# Substitutions in a minibinder against *Moraxella bovoculi* single-stranded DNA-binding protein

The target was the single-stranded DNA-binding protein of *Moraxella bovoculi*.

Target sequence: MINSIILVGRLGQDPELYSFKNGSFITKFSVATSRYWNDRYTGARIQETEWHHIVANHILAKIAFQDFKKGDLVYIEGSLHYKKYRNQQNVEMYYTEIQAKQIYSL

Starting binder sequence: DLSREEIEELVEALLRVANRMAREGKSASARAPFRVAQQLAKQAEDDESSLRPTRKGGQKSLTIERRQ

The predicted pose of the binder on its target:
Amino acid sequence: MINSIILVGRLGQDPELYSFKNGSFITKFSVATSRYWNDRYTGARIQETEWHHIVANHILAKIAFQDFKKGDLVYIEGSLHYKKYRNQQNVEMYYTEIQAKQIYSL
Amino acid sequence: DLSREEIEELVEALLRVANRMAREGKSASARAPFRVAQQLAKQAEDDESSLRPTRKGGQKSLTIERRQ
Repeated sequence: MINSIILVGRLGQDPELYSFKNGSFITKFSVATSRYWNDRYTGARIQETEWHHIVANHILAKIAFQDFKKGDLVYIEGSLHYKKYRNQQNVEMYYTEIQAKQIYSL
Repeated sequence: DLSREEIEELVEALLRVANRMAREGKSASARAPFRVAQQLAKQAEDDESSLRPTRKGGQKSLTIERRQ
């Protein structure tokens, strides 16, 4: 089974650090990727931007928090995770994240 | 919107990442950024040489949606 994501894109905001009682921490940030094409019927140039939520753990969290800033072009390799929880009305709520395995500024 | 110059700079940066991974003892991991660099360079070459519809160079990373 394979779950592997590679992104090259720009940070939307400075990374945010989250600390836990056991001394561990994570860093979260968003990476934008854009694609462009011309509408084949109108000829207009269209841009579509997608935002990816990245979570880096302990070692990568420190690197991201110290070295990444808003607007940086970055390389992210990781895995895609669908997160689910049920609210009090027993409704499934969905969100996604990419758990980073490799991060580099470009 | 990536110009040819921007694509070349990105390719060079990705090759630097691959070299950095190799120096860190992660030579197998370096294959991924190397392949992305090759695909970007090929897309730029194809756009220049062919009568493609106005498809821009790929902004999206190599994801599972694209067959590999």

All structures and effects on binding were computed, and none was measured experimentally.

## P33Y + K60N

With P33Y + K60N, the modelled complex seemed more loosely bound than that of the starting design, which was retained. The substitutions placed a large aromatic ring in the binder's second helix and removed a positive charge from a loop. Neither sequence could be positioned reliably on the target, so there were no contacts to explain the difference.

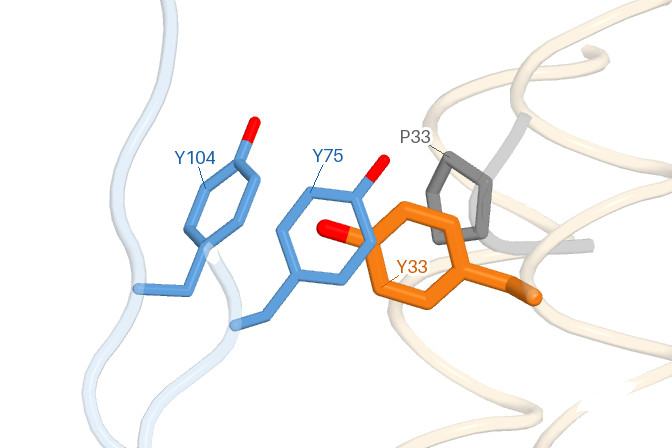
P33Y near target Tyr75 and Tyr104, with the old side chain in gray, the new one in orange and target residues in blue. Each close-up shows one of several predicted models, with close polar atoms joined by dashes; the text goes by what most predictions agree on, which may be fewer bonds.

## E12R + P33A

Much tighter binding was computed for E12R + P33A, which became the best design so far. A well-defined complex emerged, with binder Ala33 resting against Tyr75 on a target strand. Arg12, in the first helix, made no lasting contact. Replacing proline may have regularized the second helix while supplying a methyl group that suited the ring, although the charge reversal could also have contributed.

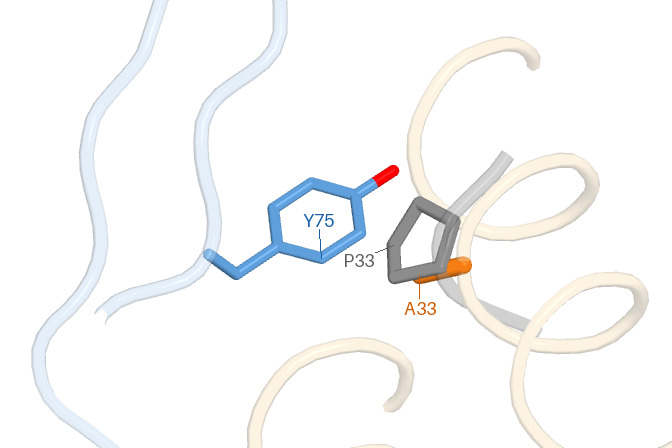
P33A beside target Tyr75.

## Q59Y

Q59Y left the binder about equally good in the prediction and was not kept. Although the binder shifted on the target, neither glutamine nor tyrosine at this loop position made a persistent contact, so the added ring apparently had nothing to engage.

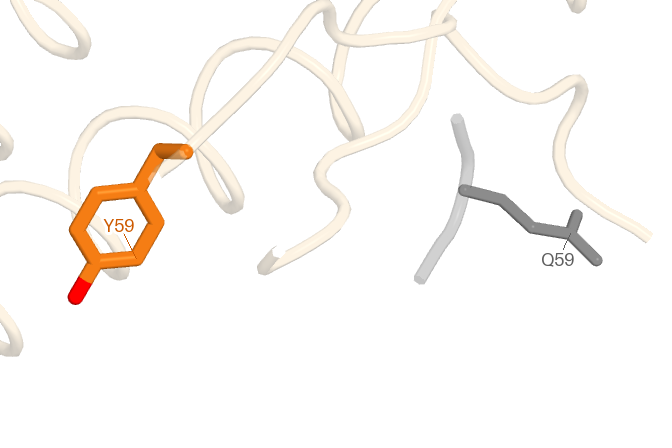
Q59Y, with the old binder overlaid on the new pose and no target residue close enough to draw.

## D1N + R20H

With D1N + R20H, the predicted complex seemed looser, and the pair was discarded. Binder Asp1 had formed a salt bridge with target Arg45 and had met target Tyr36 through packing and a backbone hydrogen bond. Neutral Asn1 offered only a hydrogen bond to Arg45.

In the first helix, His20 lay against target Tyr104 as arginine had. However, the binder moved, Val17 lost contact with target Leu106, and binder Glu24 and Lys26 lost their hydrogen bonds to Tyr104. Either substitution could have caused this disturbance.

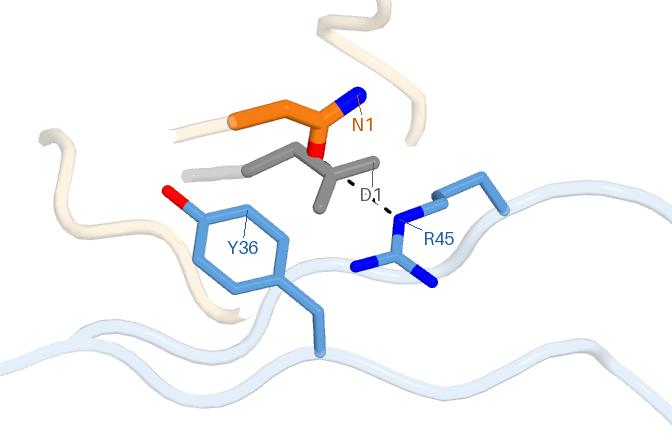
D1N beside target Tyr36 and Arg45.

## K26E + P53M

The calculation gave much weaker binding for K26E + P53M, and neither substitution was kept. Lys26, in the loop between the binder's helices, had lain against target Gln102 and hydrogen-bonded to target Tyr104, whereas loop residue Pro53 had no regular partner. The variant had no reliable placement. Loss of lysine's long, hydrogen-bond-donating side chain was a plausible cause, though it was not tested alone.

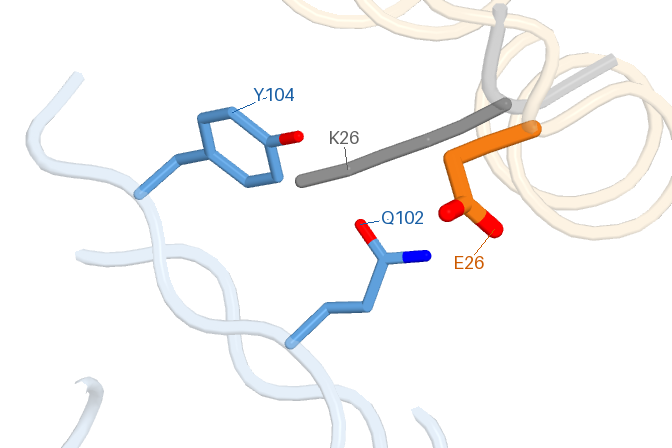
K26E near target Gln102 and Tyr104.

## K26N + R55L

K26N + R55L made for a weaker predicted binder and was set aside. Binder Asn26 hydrogen-bonded to target Gln102 but lacked lysine's packing there and its bond to target Tyr104, perhaps because the shorter side chain could not span both. The binder also shifted, separating its Val36 from target Ile6. Loop position 55 made no sustained contact with either side chain.

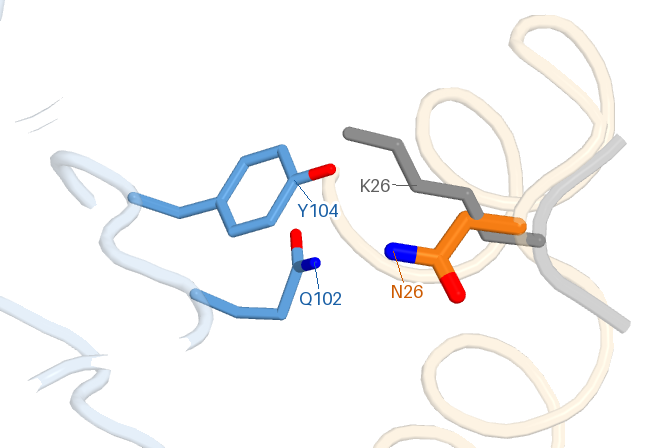
K26N beside target Gln102 and Tyr104.

## A33V

With A33V, the modelled complex seemed far more loosely bound, so alanine stayed. Binder Ala33 had fitted against target Tyr75, but valine left no dependable binding arrangement. Because this substitution came alone, it tied the loss to position 33. The branched side chain probably crowded the ring or suited the helix less well, consistent with the uncertain placement of the proline and tyrosine variants.

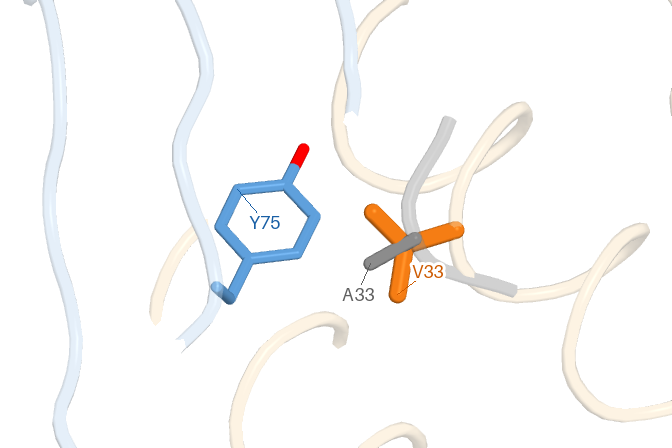
A33V near target Tyr75.

## D1F + R67Q

Weaker binding was computed for D1F + R67Q, which was not adopted. Binder Phe1 rested against target Tyr36 and Arg45, but aspartate's salt bridge and backbone hydrogen bond were gone, and the binder moved. Position 67, in the binder's tail, had no stable contact before or after. Together with the asparagine variant, this suggested that a negative charge at position 1 was useful.

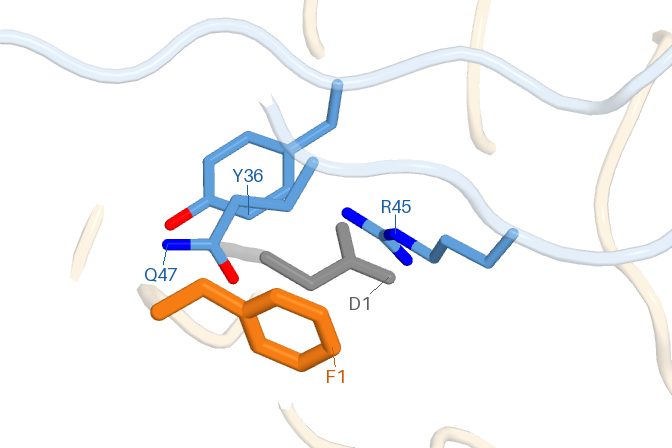
D1F with target Tyr36, Arg45 and Gln47.

## A33G + Q68N

A33G + Q68N left the binder much weaker in the prediction and was discarded. In a shifted complex, binder Gly33 only grazed target Tyr75, and shortening the binder's terminal Gln68 removed a marginal contact with target Trp51 and His52. Glycine seemed the likelier cause, since it lacks the packing methyl group and tends to destabilize helices, but the two effects were not separated.

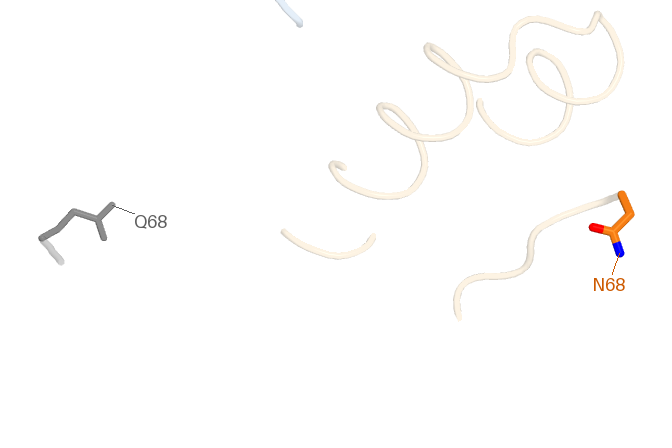
Q68N, with the old binder superimposed on the new pose and no target residue within drawing range.

## V17L + R55M

With V17L + R55M, the predicted complex seemed about as tightly bound, and the best design so far stood. In the binder's first helix, Leu17 kept valine's packing against target Tyr104 and Leu106 and also reached target Tyr75 as the binder shifted. Met55, like arginine, found no regular partner. The hydrophobic patch thus appeared to accept a somewhat larger aliphatic residue, without evident benefit.

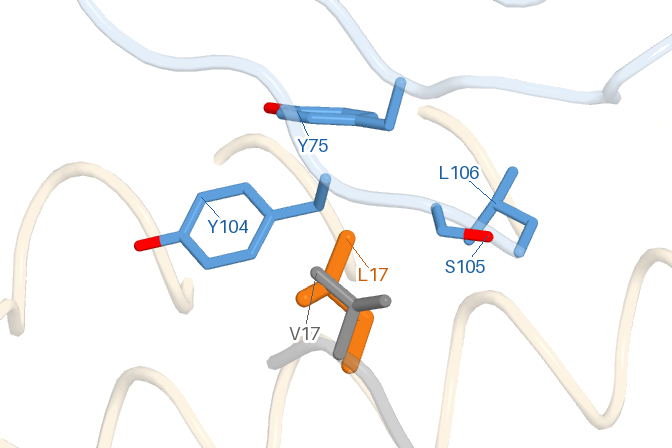
V17L among target Tyr75, Tyr104, Ser105 and Leu106.

## V17Y + K26F

The calculation gave far weaker binding for V17Y + K26F, and the pair was dropped. Aromatic rings replaced binder Val17, which had packed against target Tyr104 and Leu106, and binder Lys26, which had engaged Gln102 and Tyr104. The complex was no longer well defined. Tyrosine may have been too bulky, and phenylalanine could not supply lysine's hydrogen bond; either might have sufficed.

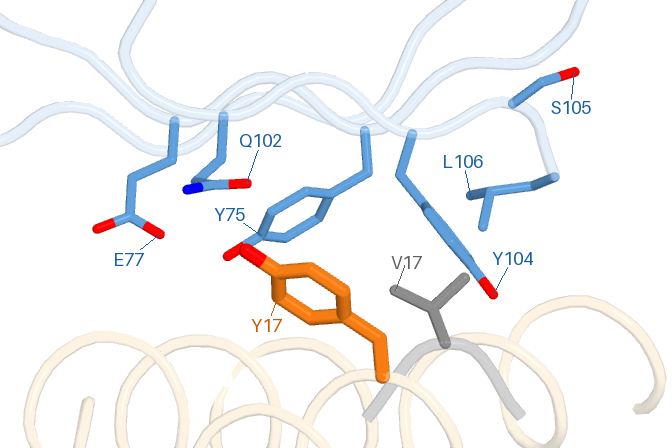
V17Y near target Tyr75, Gln102, Tyr104 and Leu106.

## L40V

L40V made the binder stronger in the prediction and gave the new best design so far. Neither side chain at this position in the second helix touched the target consistently, and binder Leu10 even lost its packing against target Val8. The contacts therefore did not explain the gain, which may have reflected an adjustment within the binder.

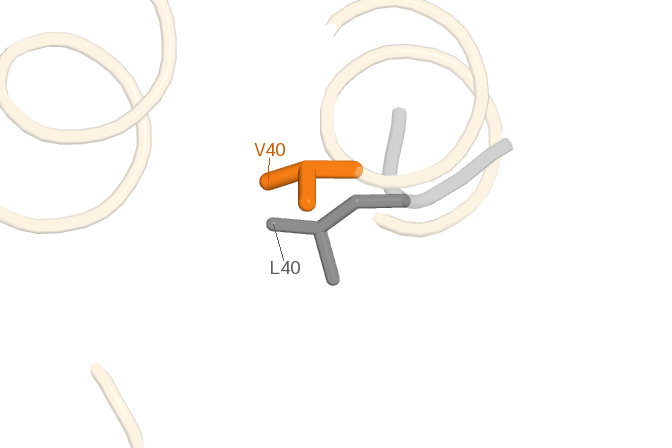
L40V, with no target residue near enough to be shown.

## Q59E + R67W

With Q59E + R67W, the modelled complex seemed roughly as tight as before, and neither substitution was carried forward. In the best design so far, binder Gln59 brushed target Gly43 and binder Arg67 lay against target Trp51. Both contacts disappeared as the binder shifted, suggesting that these loop interactions contributed little.

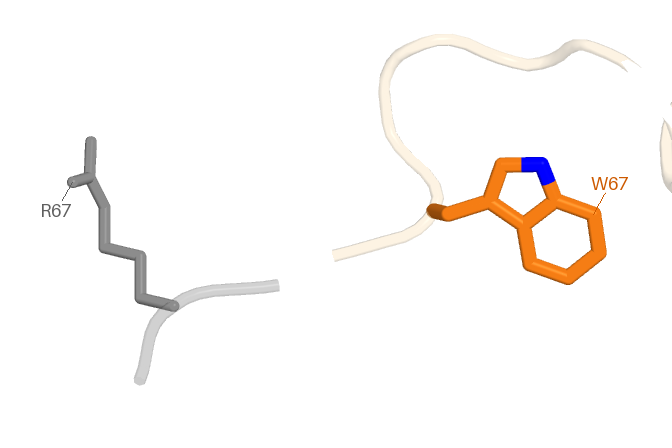
R67W, with the old binder overlaid on the new pose and no target residue close enough to draw.

## E24G + Q68E

Weaker binding was predicted for E24G + Q68E, which was not retained. Binder Glu24, late in the first helix, had lightly touched target Tyr104, while binder Gln68 had hydrogen-bonded to target Thr96. Neither replacement kept a contact, and the binder moved. Glycine may also have loosened the helix just ahead of Lys26, but the loss could not be assigned to either substitution.

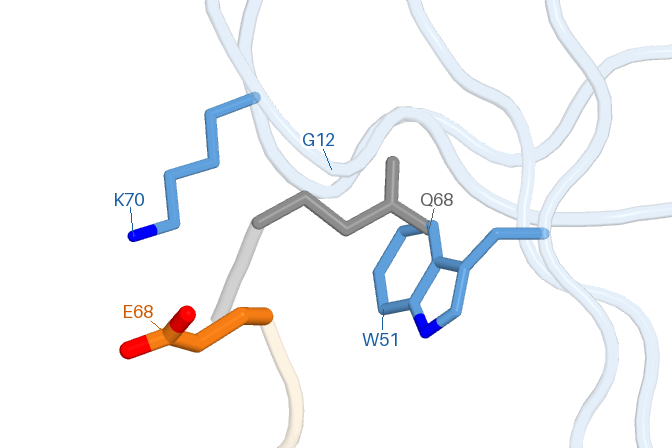
Q68E with target Gly12, Trp51 and Lys70, the old binder being overlaid on the new pose.

## Q59V + R66Q

Q59V + R66Q left an approximately equivalent binder in the prediction and was not adopted. Binder Arg66 had formed a salt bridge with target Glu48 and backbone hydrogen bonds with target Thr49 and Trp51. These vanished in the shifted complex, as did the light touch of binder Gln59 on target Gly43. Even convincing polar contacts from the tail therefore appeared dispensable.

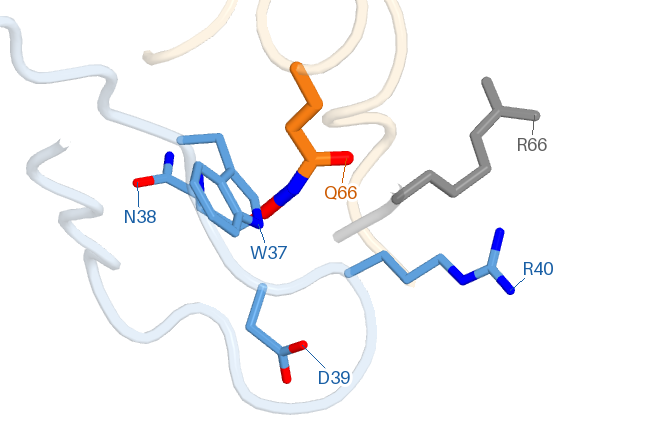
R66Q with target Trp37, Asn38, Asp39 and Arg40, the old binder being overlaid on the new pose.

## L2M + R20Q

With L2M + R20Q, the predicted complex seemed more tightly bound, and this became the best design so far. Binder Gln20 packed against target Tyr104 as arginine had, while position 2, in the N-terminal loop, remained without a steady partner. A flexible, neutral side chain may have suited the ring's surroundings, but the contacts revealed no clear cause and neither substitution was tested alone.

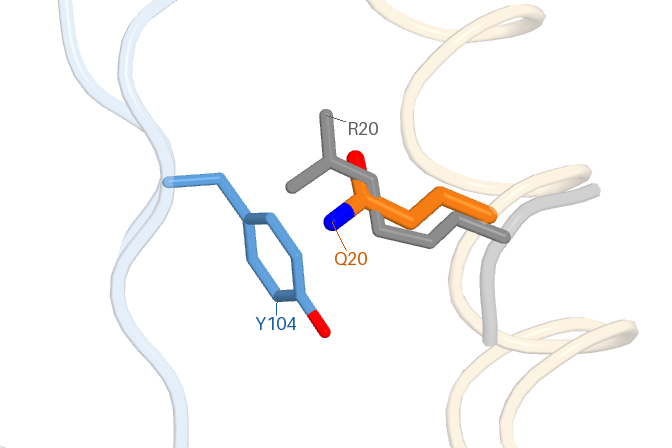
R20Q beside target Tyr104.

## V36I + Q68K

The calculation gave weaker binding for V36I + Q68K, so the pair was discarded. Val36, in the binder's second helix, had packed against both Ile6 and Tyr75 of the target; isoleucine kept only Ile6. Binder Lys68 lost glutamine's faint contacts with target Tyr95 and Thr96. The extra bulk at position 36 may have prompted the accompanying shift, although the tail substitution could have contributed.

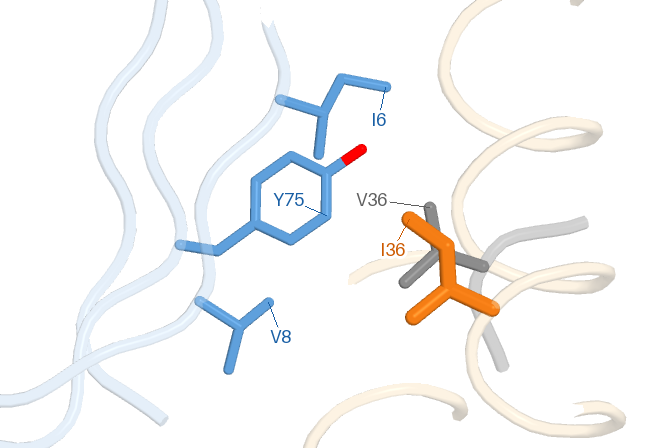
V36I with target Ile6, Val8 and Tyr75.

## L10Y + K26M

L10Y + K26M left a far weaker predicted binder and was not kept. Leu10, in the binder's first helix, had only skimmed target Val8, Leu73 and Leu106, while binder Lys26 had hydrogen-bonded to both Gln102 and Tyr104. The variant could not be placed reliably. Methionine approximated lysine's length without its amino group, again suggesting a need for a long donor, though crowding by Tyr10 was also possible.

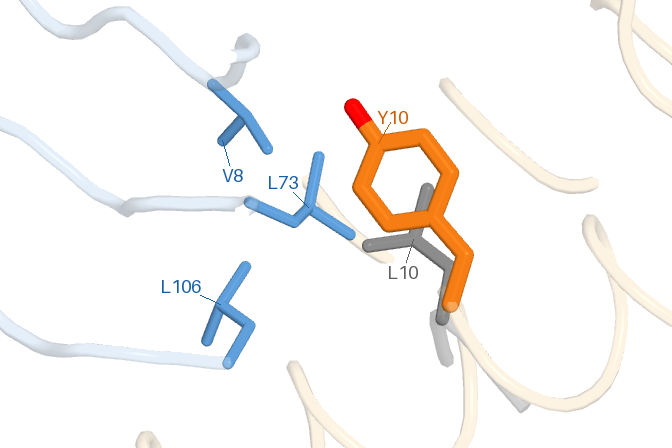
L10Y near target Val8, Leu73 and Leu106.

## R52Q + T63N

With R52Q + T63N, the modelled complex seemed about as tightly bound, and the best design so far was unchanged. The binder shifted and lost the glancing contact between its Arg52 and target Asn38, while position 63 had no consistent partner in either form. Both loop positions appeared peripheral.

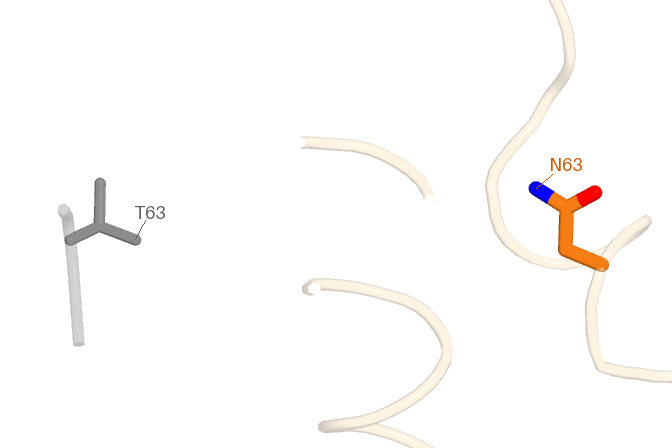
T63N, with the old binder superimposed on the new pose and no target residue within drawing range.

## The resulting design

The best design overall carried L2M + E12R + R20Q + P33A + L40V. It was predicted to bind far better than the starting design, with a confidently modelled interface.

Final binder sequence: DMSREEIEELVRALLRVANQMAREGKSASARAAFRVAQQVAKQAEDDESSLRPTRKGGQKSLTIERRQ

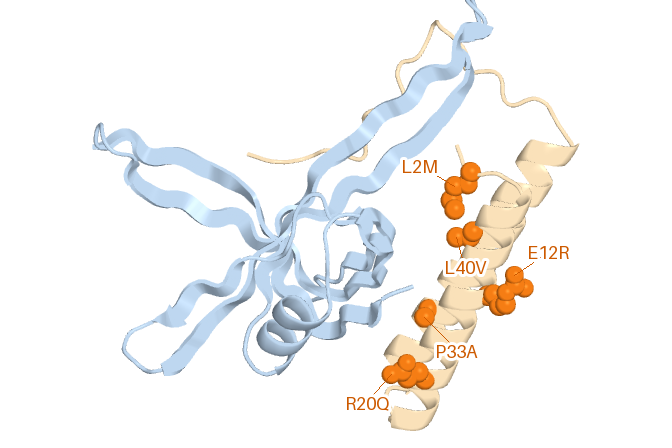
The whole final complex, with the target in pale blue, the binder in pale orange and side chains that differ from the start as orange spheres.

## What the predictions favored at this target

The predictions favored two helices presenting small or aliphatic side chains to target Ile6, Tyr75, Tyr104 and Leu106. Binder Ala13, Leu14, Val17 and Met21 supplied this packing from the first helix, and Ala33 and Val36 from the second. The clearest preference was for alanine at position 33, against Tyr75: valine alone was highly detrimental, and designs with glycine, proline or tyrosine fared poorly. Position 17 tolerated leucine, whereas valine appeared preferable to isoleucine at position 36.

Polar residues bordered this patch. Binder Lys26 hydrogen-bonded to target Gln102 and Tyr104, Glu24 to Tyr104, and Ser29 to Glu77, while Gln20 lay against Tyr104 and Asp1 paired with Arg45. Designs that replaced Lys26, Glu24 or Asp1 always had weaker predicted binding, although each carried a second substitution.

The predictions thus favored keeping the long donor at position 26, the acid at position 1 and the valine at position 40, despite that valine's lack of direct contact. They weighed against aromatic bulk at positions 10, 17, 26 and 33 and against glycine in the helices, on evidence from paired substitutions. Changes confined to the binder's long C-terminal loop offered no predicted gain.